The target was the manganese transport regulator from Bacillota.

Target sequence: MDLIPDSKKLSASMQDYLEAILELEEAEDTVRVTDIANKLGIAKASVNQTLNKFKKKGLVRQKIYGPVELTREGRHMAEKVRQAHLLLKRFLIQVLDVDPEVAEEDACLMEHAVSTHTMERLTDFLRRNGYLKEQNSAPDK

Starting minibinder sequence: SSEKEELKKAKKMLKELEKQIKEAEKELKKNPDEDAEDELFFAKQFLKSAKKAVKKGDAKDVFKYLKHGLRYYRRLRFNLRLLRR

Backbone model:
């Protein structure tokens, strides 16, 4: 019986949610349900429902009433989503001159629809053409 | 005032988004999809948050939550279009 690939196990919004938890982990010593609820602007009950889905999938762990922690798998998936978002946004802004706020929204929609193969080709294009790793270029503001 | 006009505009957008979400929910019931159900769940949560912000008279928060709700609604629409194939 074949397992569904990790990128196909979560909806686009569940992947974004996981990325939000990663951002909180990077900013805070501990991440609690209230921190997630405040960051996303939704009720704690809704956060708990989502966390239960993540626990079932092995993407987060949490002791009863304890802090929320990404697992290795959860962190890996969140980092992949963030990287895809940033690459797409950079392409839209720096190559196509899309307005930054429009590019942000479009990247959010595209990052879950674009195949790994296409993202690899896009990364290669951006690197080959000098859009990656340059500090003297105007960064996205 | 300018904030009072912004809140009125936000209320109108909220009602429209709610109507569209209800229509999408009906379509989803006819053709269930786990990804679309997740997007619907998040769209509804941000709709609730926007309604709370309306009650507080906080136009900035209403627009913030509507922006998130619209993003999830667009993903819901995208998933529903895939199902029509």
């Amino acid at each position: 019986m074949d397992l569904i690939p990790d990128s196909k196990k979560l909806s686009a919004s569940m992947q974004d949610y996981l990325e939000a938890i990663l951002e909180l982990e990077e900013a805070e010593d501990t991440v609690r349900v209230t921190d997630i609820a405040n960051k996303l602007g939704i009720a704690k009950a809704s956060v708990n429902q989502t966390l239960n889905k993540f626990k079932k999938k092995g993407l987060v762990r949490q002791k009863i009433y304890g802090p929320v922690e990404l697992t290795r798998e959860g962190r890996h998936m969140a980092e992949k989503v963030r990287q895809a978002h940033l690459l797409l946004k950079r392409f839209l802004i720096q190559v196509l001159d899309v307005d930054p706020e429009v590019a942000e929204e479009d990247a959010c929609l595209m990052e879950h629809a674009v195949s790994t193969h296409t993202m690899e080709r896009l990364t290669d294009f951006l690197r080959r053409n000098g859009y990656l790793k340059e500090q003297n270029s105007a960064p996205d503001k | 005032s300018s904030e009072k006009e912004e809140l009125k505009k936000a209320k109108k957008m909220l009602k429209e988004l709610e109507k569209q979400i209800k229509e999408a929910e009906k379509e989803l019931k006819k053709n269930p999809d786990e990804d679309a159900e997740d997007e619907l769940f998040f769209a509804k949560q941000f709709l609730k948050s926007a309604k709370k912000a309306v009650k507080k008279g906080d136009a900035k928060d209403v627009f913030k939550y509507l922006k998130h709700g619209l993003r999830y609604y667009r993903r819901l629409r995208f998933n529903l279009r895939l199902l029509r194939r």

Every structure and binding outcome described here was computed, not measured.

The first candidate introduced D38H and F41L into helix 2 of the starting design, the initial reference. Binder Asp38 had hydrogen-bonded to target Ser11, touched Met14 and formed a salt bridge with Lys53, while binder Phe41 lay against target Ser46 and Gln49. The binder bearing both mutations was predicted to engage the target less tightly than the reference. It could not be placed reliably, perhaps because the charge pair with Lys53 was gone.

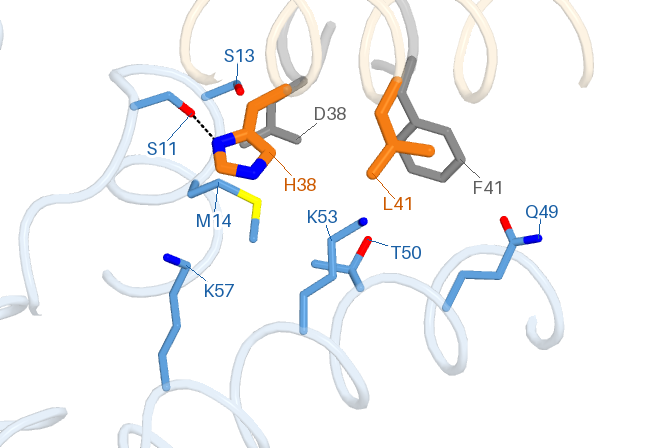
D38H and F41L near target Ser11, Met14, Gln49 and Lys53, with old side chains in gray, new ones in orange and target residues in blue. Here and below, any dashes link polar atoms that lie close in one sampled model; the discussion ignores those that don't recur across predictions.

E39P and R75V replaced two binder residues that hydrogen-bonded to target Ser13; Arg75, in helix 3, had also paired with target Asp16. Predicted binding after these mutations was weaker. No dependable binding mode emerged. Proline may have distorted helix 2, and valine could not supply the salt bridge.

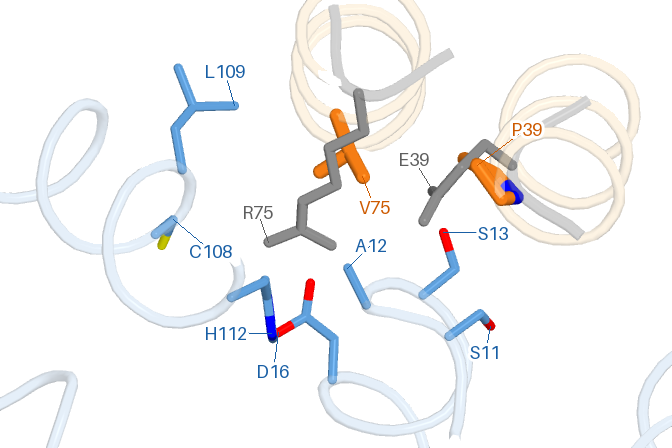
E39P and R75V beside target Ala12, Ser13, Asp16 and Cys108.

The next candidate combined E6K, D35E and F42M. Binder Glu6, in helix 1, had no stable target contact; in helix 2, Asp35 touched target Ser11 and Phe42 covered target Ser13, Met14 and Tyr17. In this variant the modelled interaction was strengthened, and it became the reference. Glu35 and Met42 kept their predecessors' partners and Lys6 found none, while binder Arg75 lost its hydrogen bond to Ser13. Flexible methionine or the longer acid may have fitted better, but the contacts did not explain the gain.

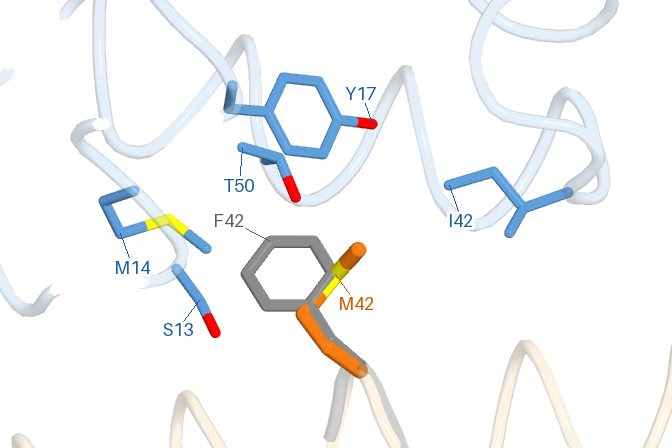
F42M against target Ser13, Met14 and Tyr17.

E39I and F41S removed the binder glutamate bonded to target Ser13 and the ring resting on target Ser46 and Gln49. Following these mutations, the complex showed severely impaired binding in the prediction. The binder's position was uncertain; branched isoleucine may have crowded Ser13, or serine may have left too little packing surface.

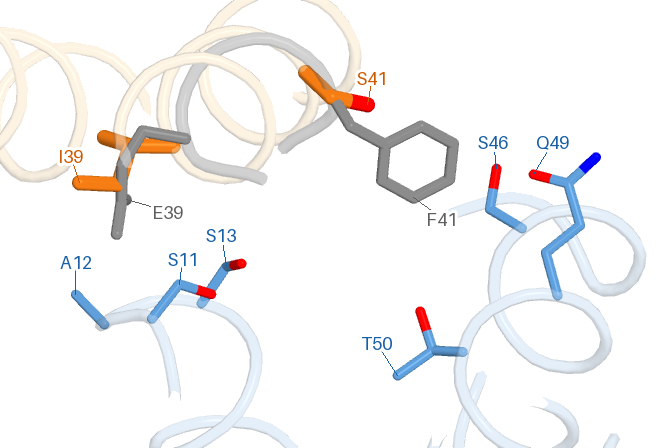
E39I and F41S near target Ser13, Ser46 and Gln49.

The variant with D33N and E39A altered a binder loop residue without lasting target contact and, again, the glutamate bonded to target Ser13. It was predicted to be much the stronger binder and became the reference. Asn33 made no regular contact and Ala39 only grazed Ser13, but new hydrogen bonds joined binder Glu35 to the target Ala12 backbone, binder Tyr72 to target Asp16, and binder Arg75 to Ser13. A small side chain plausibly let these neighbours settle closer, although D33N may have contributed.

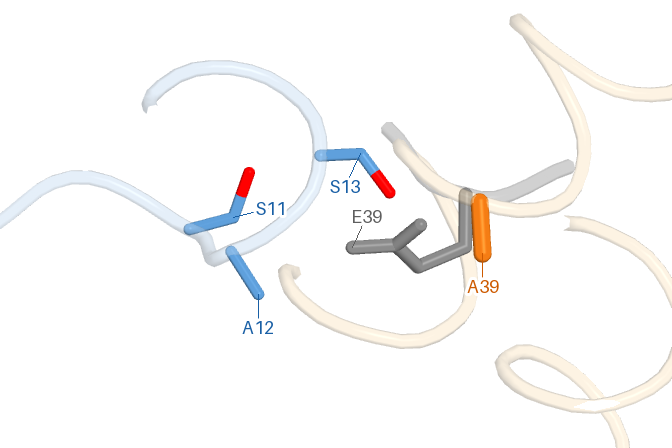
E39A beside target Ser11, Ala12 and Ser13.

E35L and R71Q were tried together. Binder Glu35 had contacted target Ser11 and the Ala12 backbone, while Arg71 in helix 3 paired with target Glu105 and touched Cys108. This binder was predicted to engage the target far less tightly than the reference. No credible complex was obtained, possibly because leucine's side chain cannot hydrogen-bond and glutamine lacks the charge for a salt bridge.

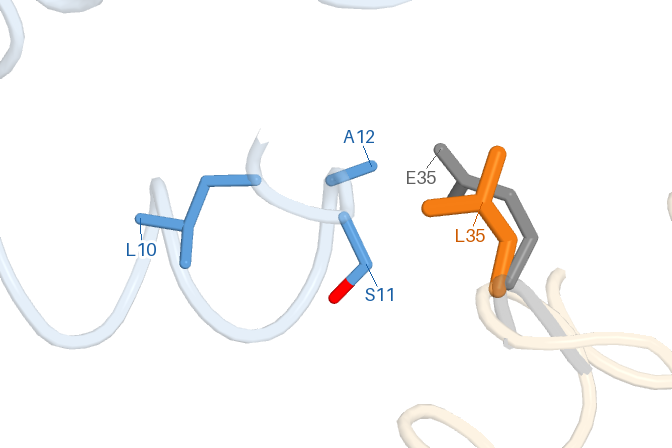
E35L near target Leu10, Ser11 and Ala12, with the variant laid onto the earlier design's pose.

M42A and Q45Y changed binder Met42, which lay on target Met14 and Tyr17, and binder Gln45, which touched target Ile42 and hydrogen-bonded to Ser46. Computed binding afterwards was much weaker. The new contacts could not be established, but alanine probably left a hydrophobic gap, and tyrosine may have been too bulky.

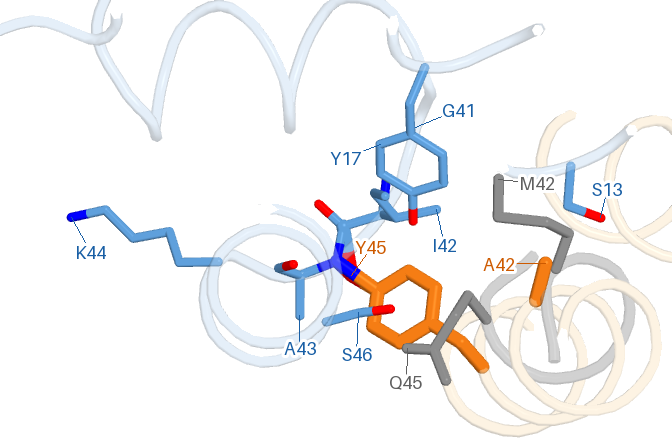
M42A and Q45Y near target Tyr17, Ile42 and Ser46.

Another candidate carried A39D, R71K and R75K. Binder Ala39 had brushed target Ser13, and the arginines had paired with target Glu105 and Asp16, respectively. In this variant the predicted interaction was greatly weakened. Asp39 hydrogen-bonded to Ser13 and Lys75 to target His112, but both lysines now paired with Asp16, which lost its bond to binder Tyr72. Positive charge alone may not have replaced arginine's reach and hydrogen-bonding geometry, though the added acid could also have been responsible.

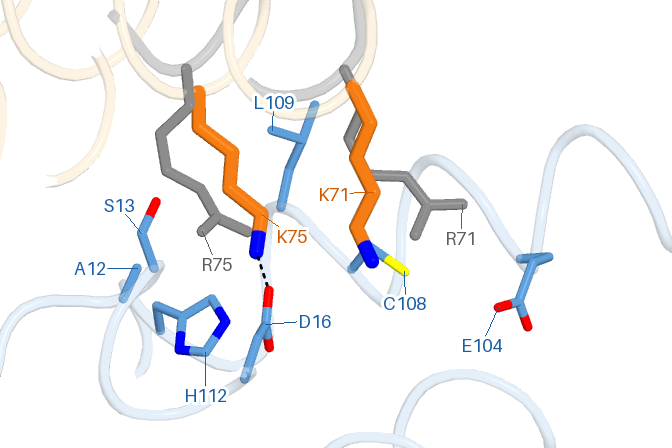
R71K and R75K near target Ser13, Asp16, Cys108 and His112.

E34R, R71Y and R75Q replaced binder residues that formed salt bridges with target Lys53, Glu105 and Asp16, respectively. Following these mutations, modelled binding was heavily impaired. Arg34 bonded to the target Lys9 backbone but sat near the like charge of Lys57, Tyr71 leaned on target Leu109, and Gln75 had no consistent partner. Lost charge complementarity was the likely cause.

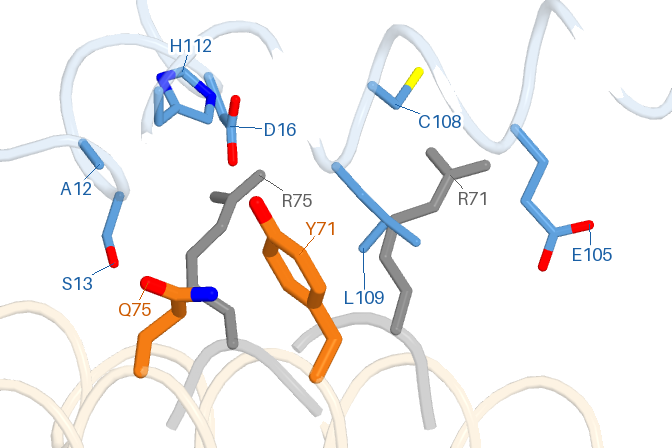
R71Y and R75Q near target Asp16, Glu105 and Leu109.

The M42F, S49V and Y65N variant came from the same reference. Binder Met42 had covered target Met14 and Tyr17, while binder Ser49 bonded to the backbone of target Gly41 and binder Tyr65 rested on that glycine. The variant was predicted to be by far the weaker binder. Phe42 touched target Ser13, Met14 and Tyr17, Val49 met Gly41 without a hydrogen bond, and Asn65 lost contact. A looser hold on this target loop may have mattered, as may the return to phenylalanine.

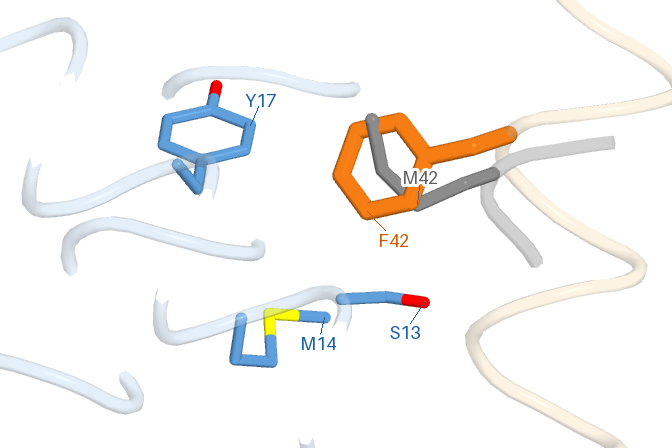
M42F against target Ser13, Met14 and Tyr17.

Q45E, S49T and G69A came next. Binder Gln45 had contacted target Ile42 and Ser46, binder Ser49 had bonded to target Gly41, and Gly69 in helix 3 had no regular partner. The resulting binder was predicted to engage the target more tightly and became the reference. Glu45 kept glutamine's contacts, Thr49 kept the backbone hydrogen bond while also packing against Gly41, and Ala69 gained no contact. Threonine's extra methyl group may have improved the fit and alanine may have steadied the helix, but no mutation was tested alone.

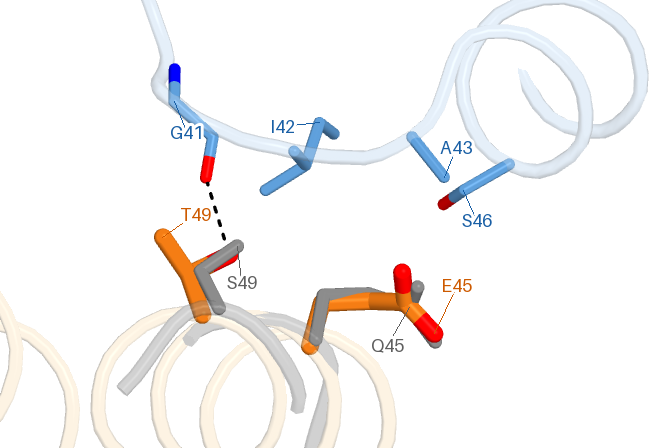
Q45E and S49T beside target Gly41, Ile42 and Ser46.

Y65F and L82K altered binder helix 3, where Tyr65 lay against target Gly41 and Leu82 had no persistent contact. Predicted binding after these mutations was about the same, so neither was kept. Phe65 still covered Gly41 and Lys82 found no partner, suggesting that the tyrosine hydroxyl was dispensable.

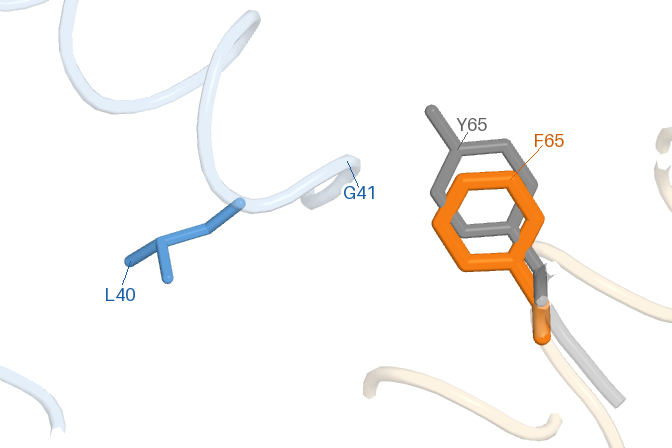
Y65F beside target Leu40 and Gly41.

D38W and Y72K replaced the binder aspartate that contacted target Ser11, Met14 and Lys53, and the tyrosine that touched target Ser13 and bonded to Asp16. The computed interaction was sharply weakened. The binder had no trustworthy placement. Tryptophan probably fitted poorly at a site suited to a short acid, and lysine lacked tyrosine's flat packing surface.

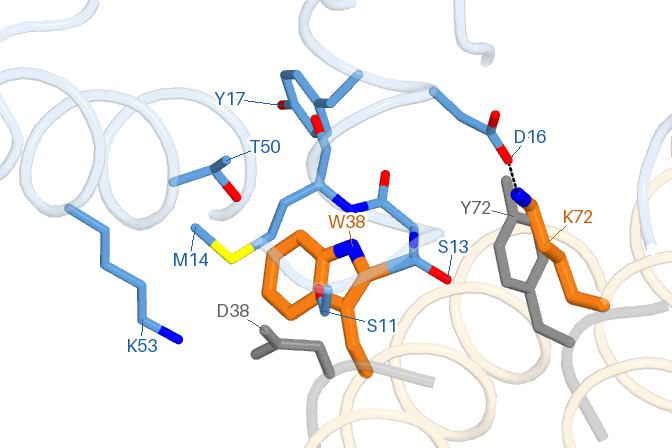
D38W and Y72K near target Ser11, Ser13, Asp16 and Lys53.

M13R and L28A, at helix 1 positions without stable target contacts, were combined with Y65F at the binder ring facing target Gly41. The complex showed essentially unchanged predicted binding, and the reference was retained. Phe65 again met Gly41, while Arg13 and Ala28 did not engage the target. Binder Arg74 lost its salt bridge with target Glu105, hinting that this pair was secondary.

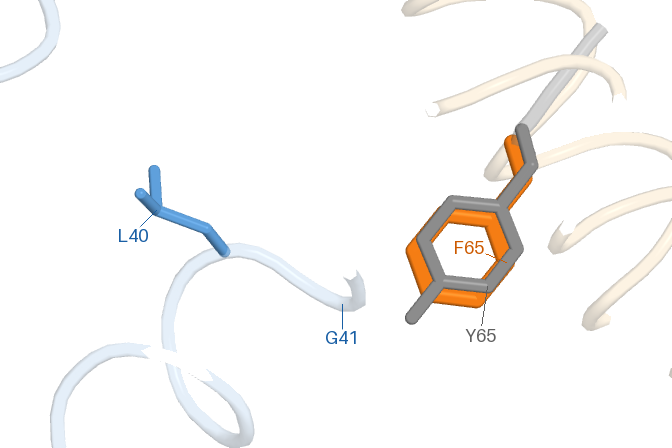
Y65F next to target Leu40 and Gly41.

A variant with E45Q, F46I and Y65H was built from the reference, in which binder Glu45 contacted target Ile42 and Ser46, and binder Phe46 and Tyr65 rested on target Ile42 and Gly41, respectively. It was predicted to be the weaker binder. Gln45 kept the same contacts, but Ile46 and His65 only skimmed the target loop, and binder Met42 lost contact with target Met14. The smaller side chains probably packed less well, a loss that new contact between binder His68 and target Leu40 did not seem to offset.

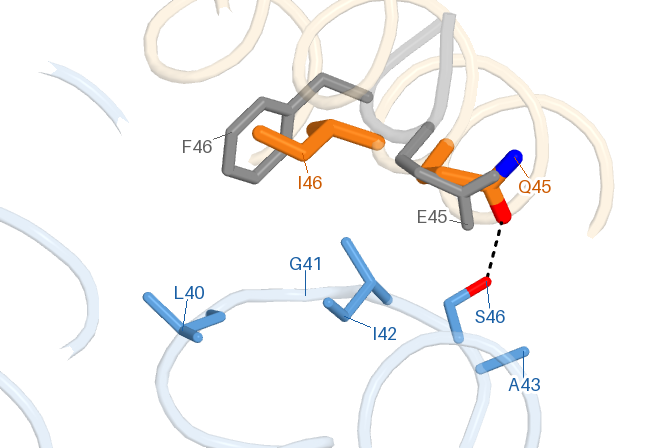
E45Q and F46I near target Leu40, Gly41, Ile42 and Ser46.

A39F, Y65E and R71V changed the binder alanine beside target Ser13, the ring on target Gly41 and the arginine contacting target Glu105 and Cys108. The binder bearing them was predicted to engage the target far less tightly than the reference. Its position remained unresolved; crowding at Ser13, lost ring packing and the missing salt bridge were all plausible causes.

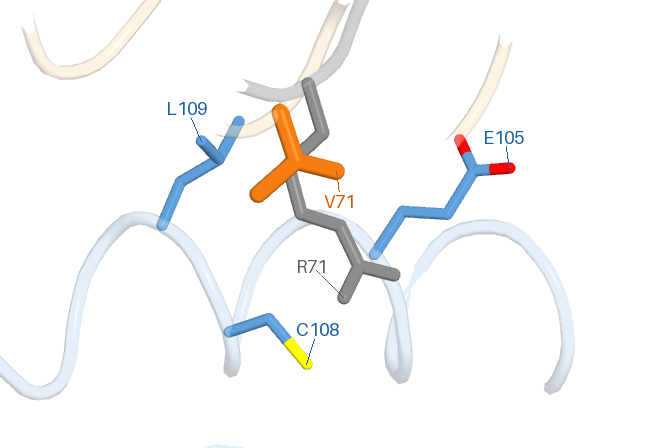
R71V near target Glu105, Cys108 and Leu109.

The best design overall carried E6K, D33N, D35E, E39A, F42M, Q45E, S49T and G69A. It was predicted to bind far better than the starting design, with a confidently modelled interface.

Final sequence: SSEKEKLKKAKKMLKELEKQIKEAEKELKKNPNEEAEDALFMAKEFLKTAKKAVKKGDAKDVFKYLKHALRYYRRLRFNLRLLRR

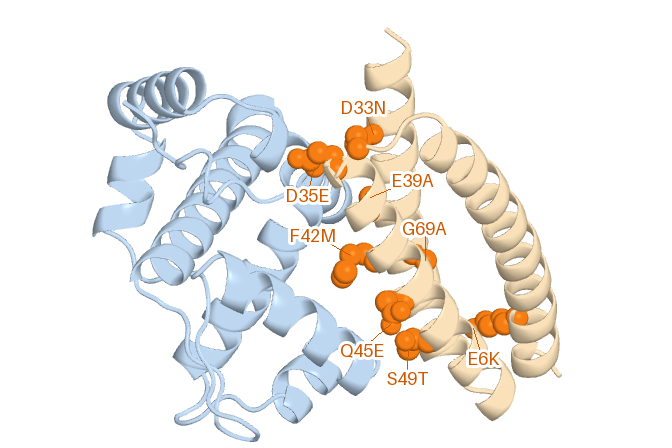
The final complex, with the target in pale blue, the binder in pale orange and side chains that differ from the start as orange spheres.

The predictions favored an interface carried by binder helices 2 and 3, although each preference was inferred from mutations made in groups. On helix 2, they favored Glu35 and Asp38 for hydrogen bonds around target Ser11 and Ala12, with Asp38 also pairing with target Lys53. Small Ala39 suited the space beside target Ser13, and flexible, hydrophobic Met42 suited target Met14 and Tyr17. Target Gly41, Ile42 and Ser46 were best met by hydrogen-bonding side chains at binder positions 45 and 49 (glutamate and threonine), phenylalanine at 46, and tyrosine or phenylalanine at 65. On helix 3, the predictions favored Arg71 opposite target Glu105, supported by binder Arg74, and binder Tyr72 and Arg75 opposite target Ser13 and Asp16. They disfavored candidates that replaced binder Asp38, Arg71 or Arg75, put proline or a bulky residue at 39, or traded the packing residues at 41, 42, 46 and 65 for substantially smaller or more polar ones.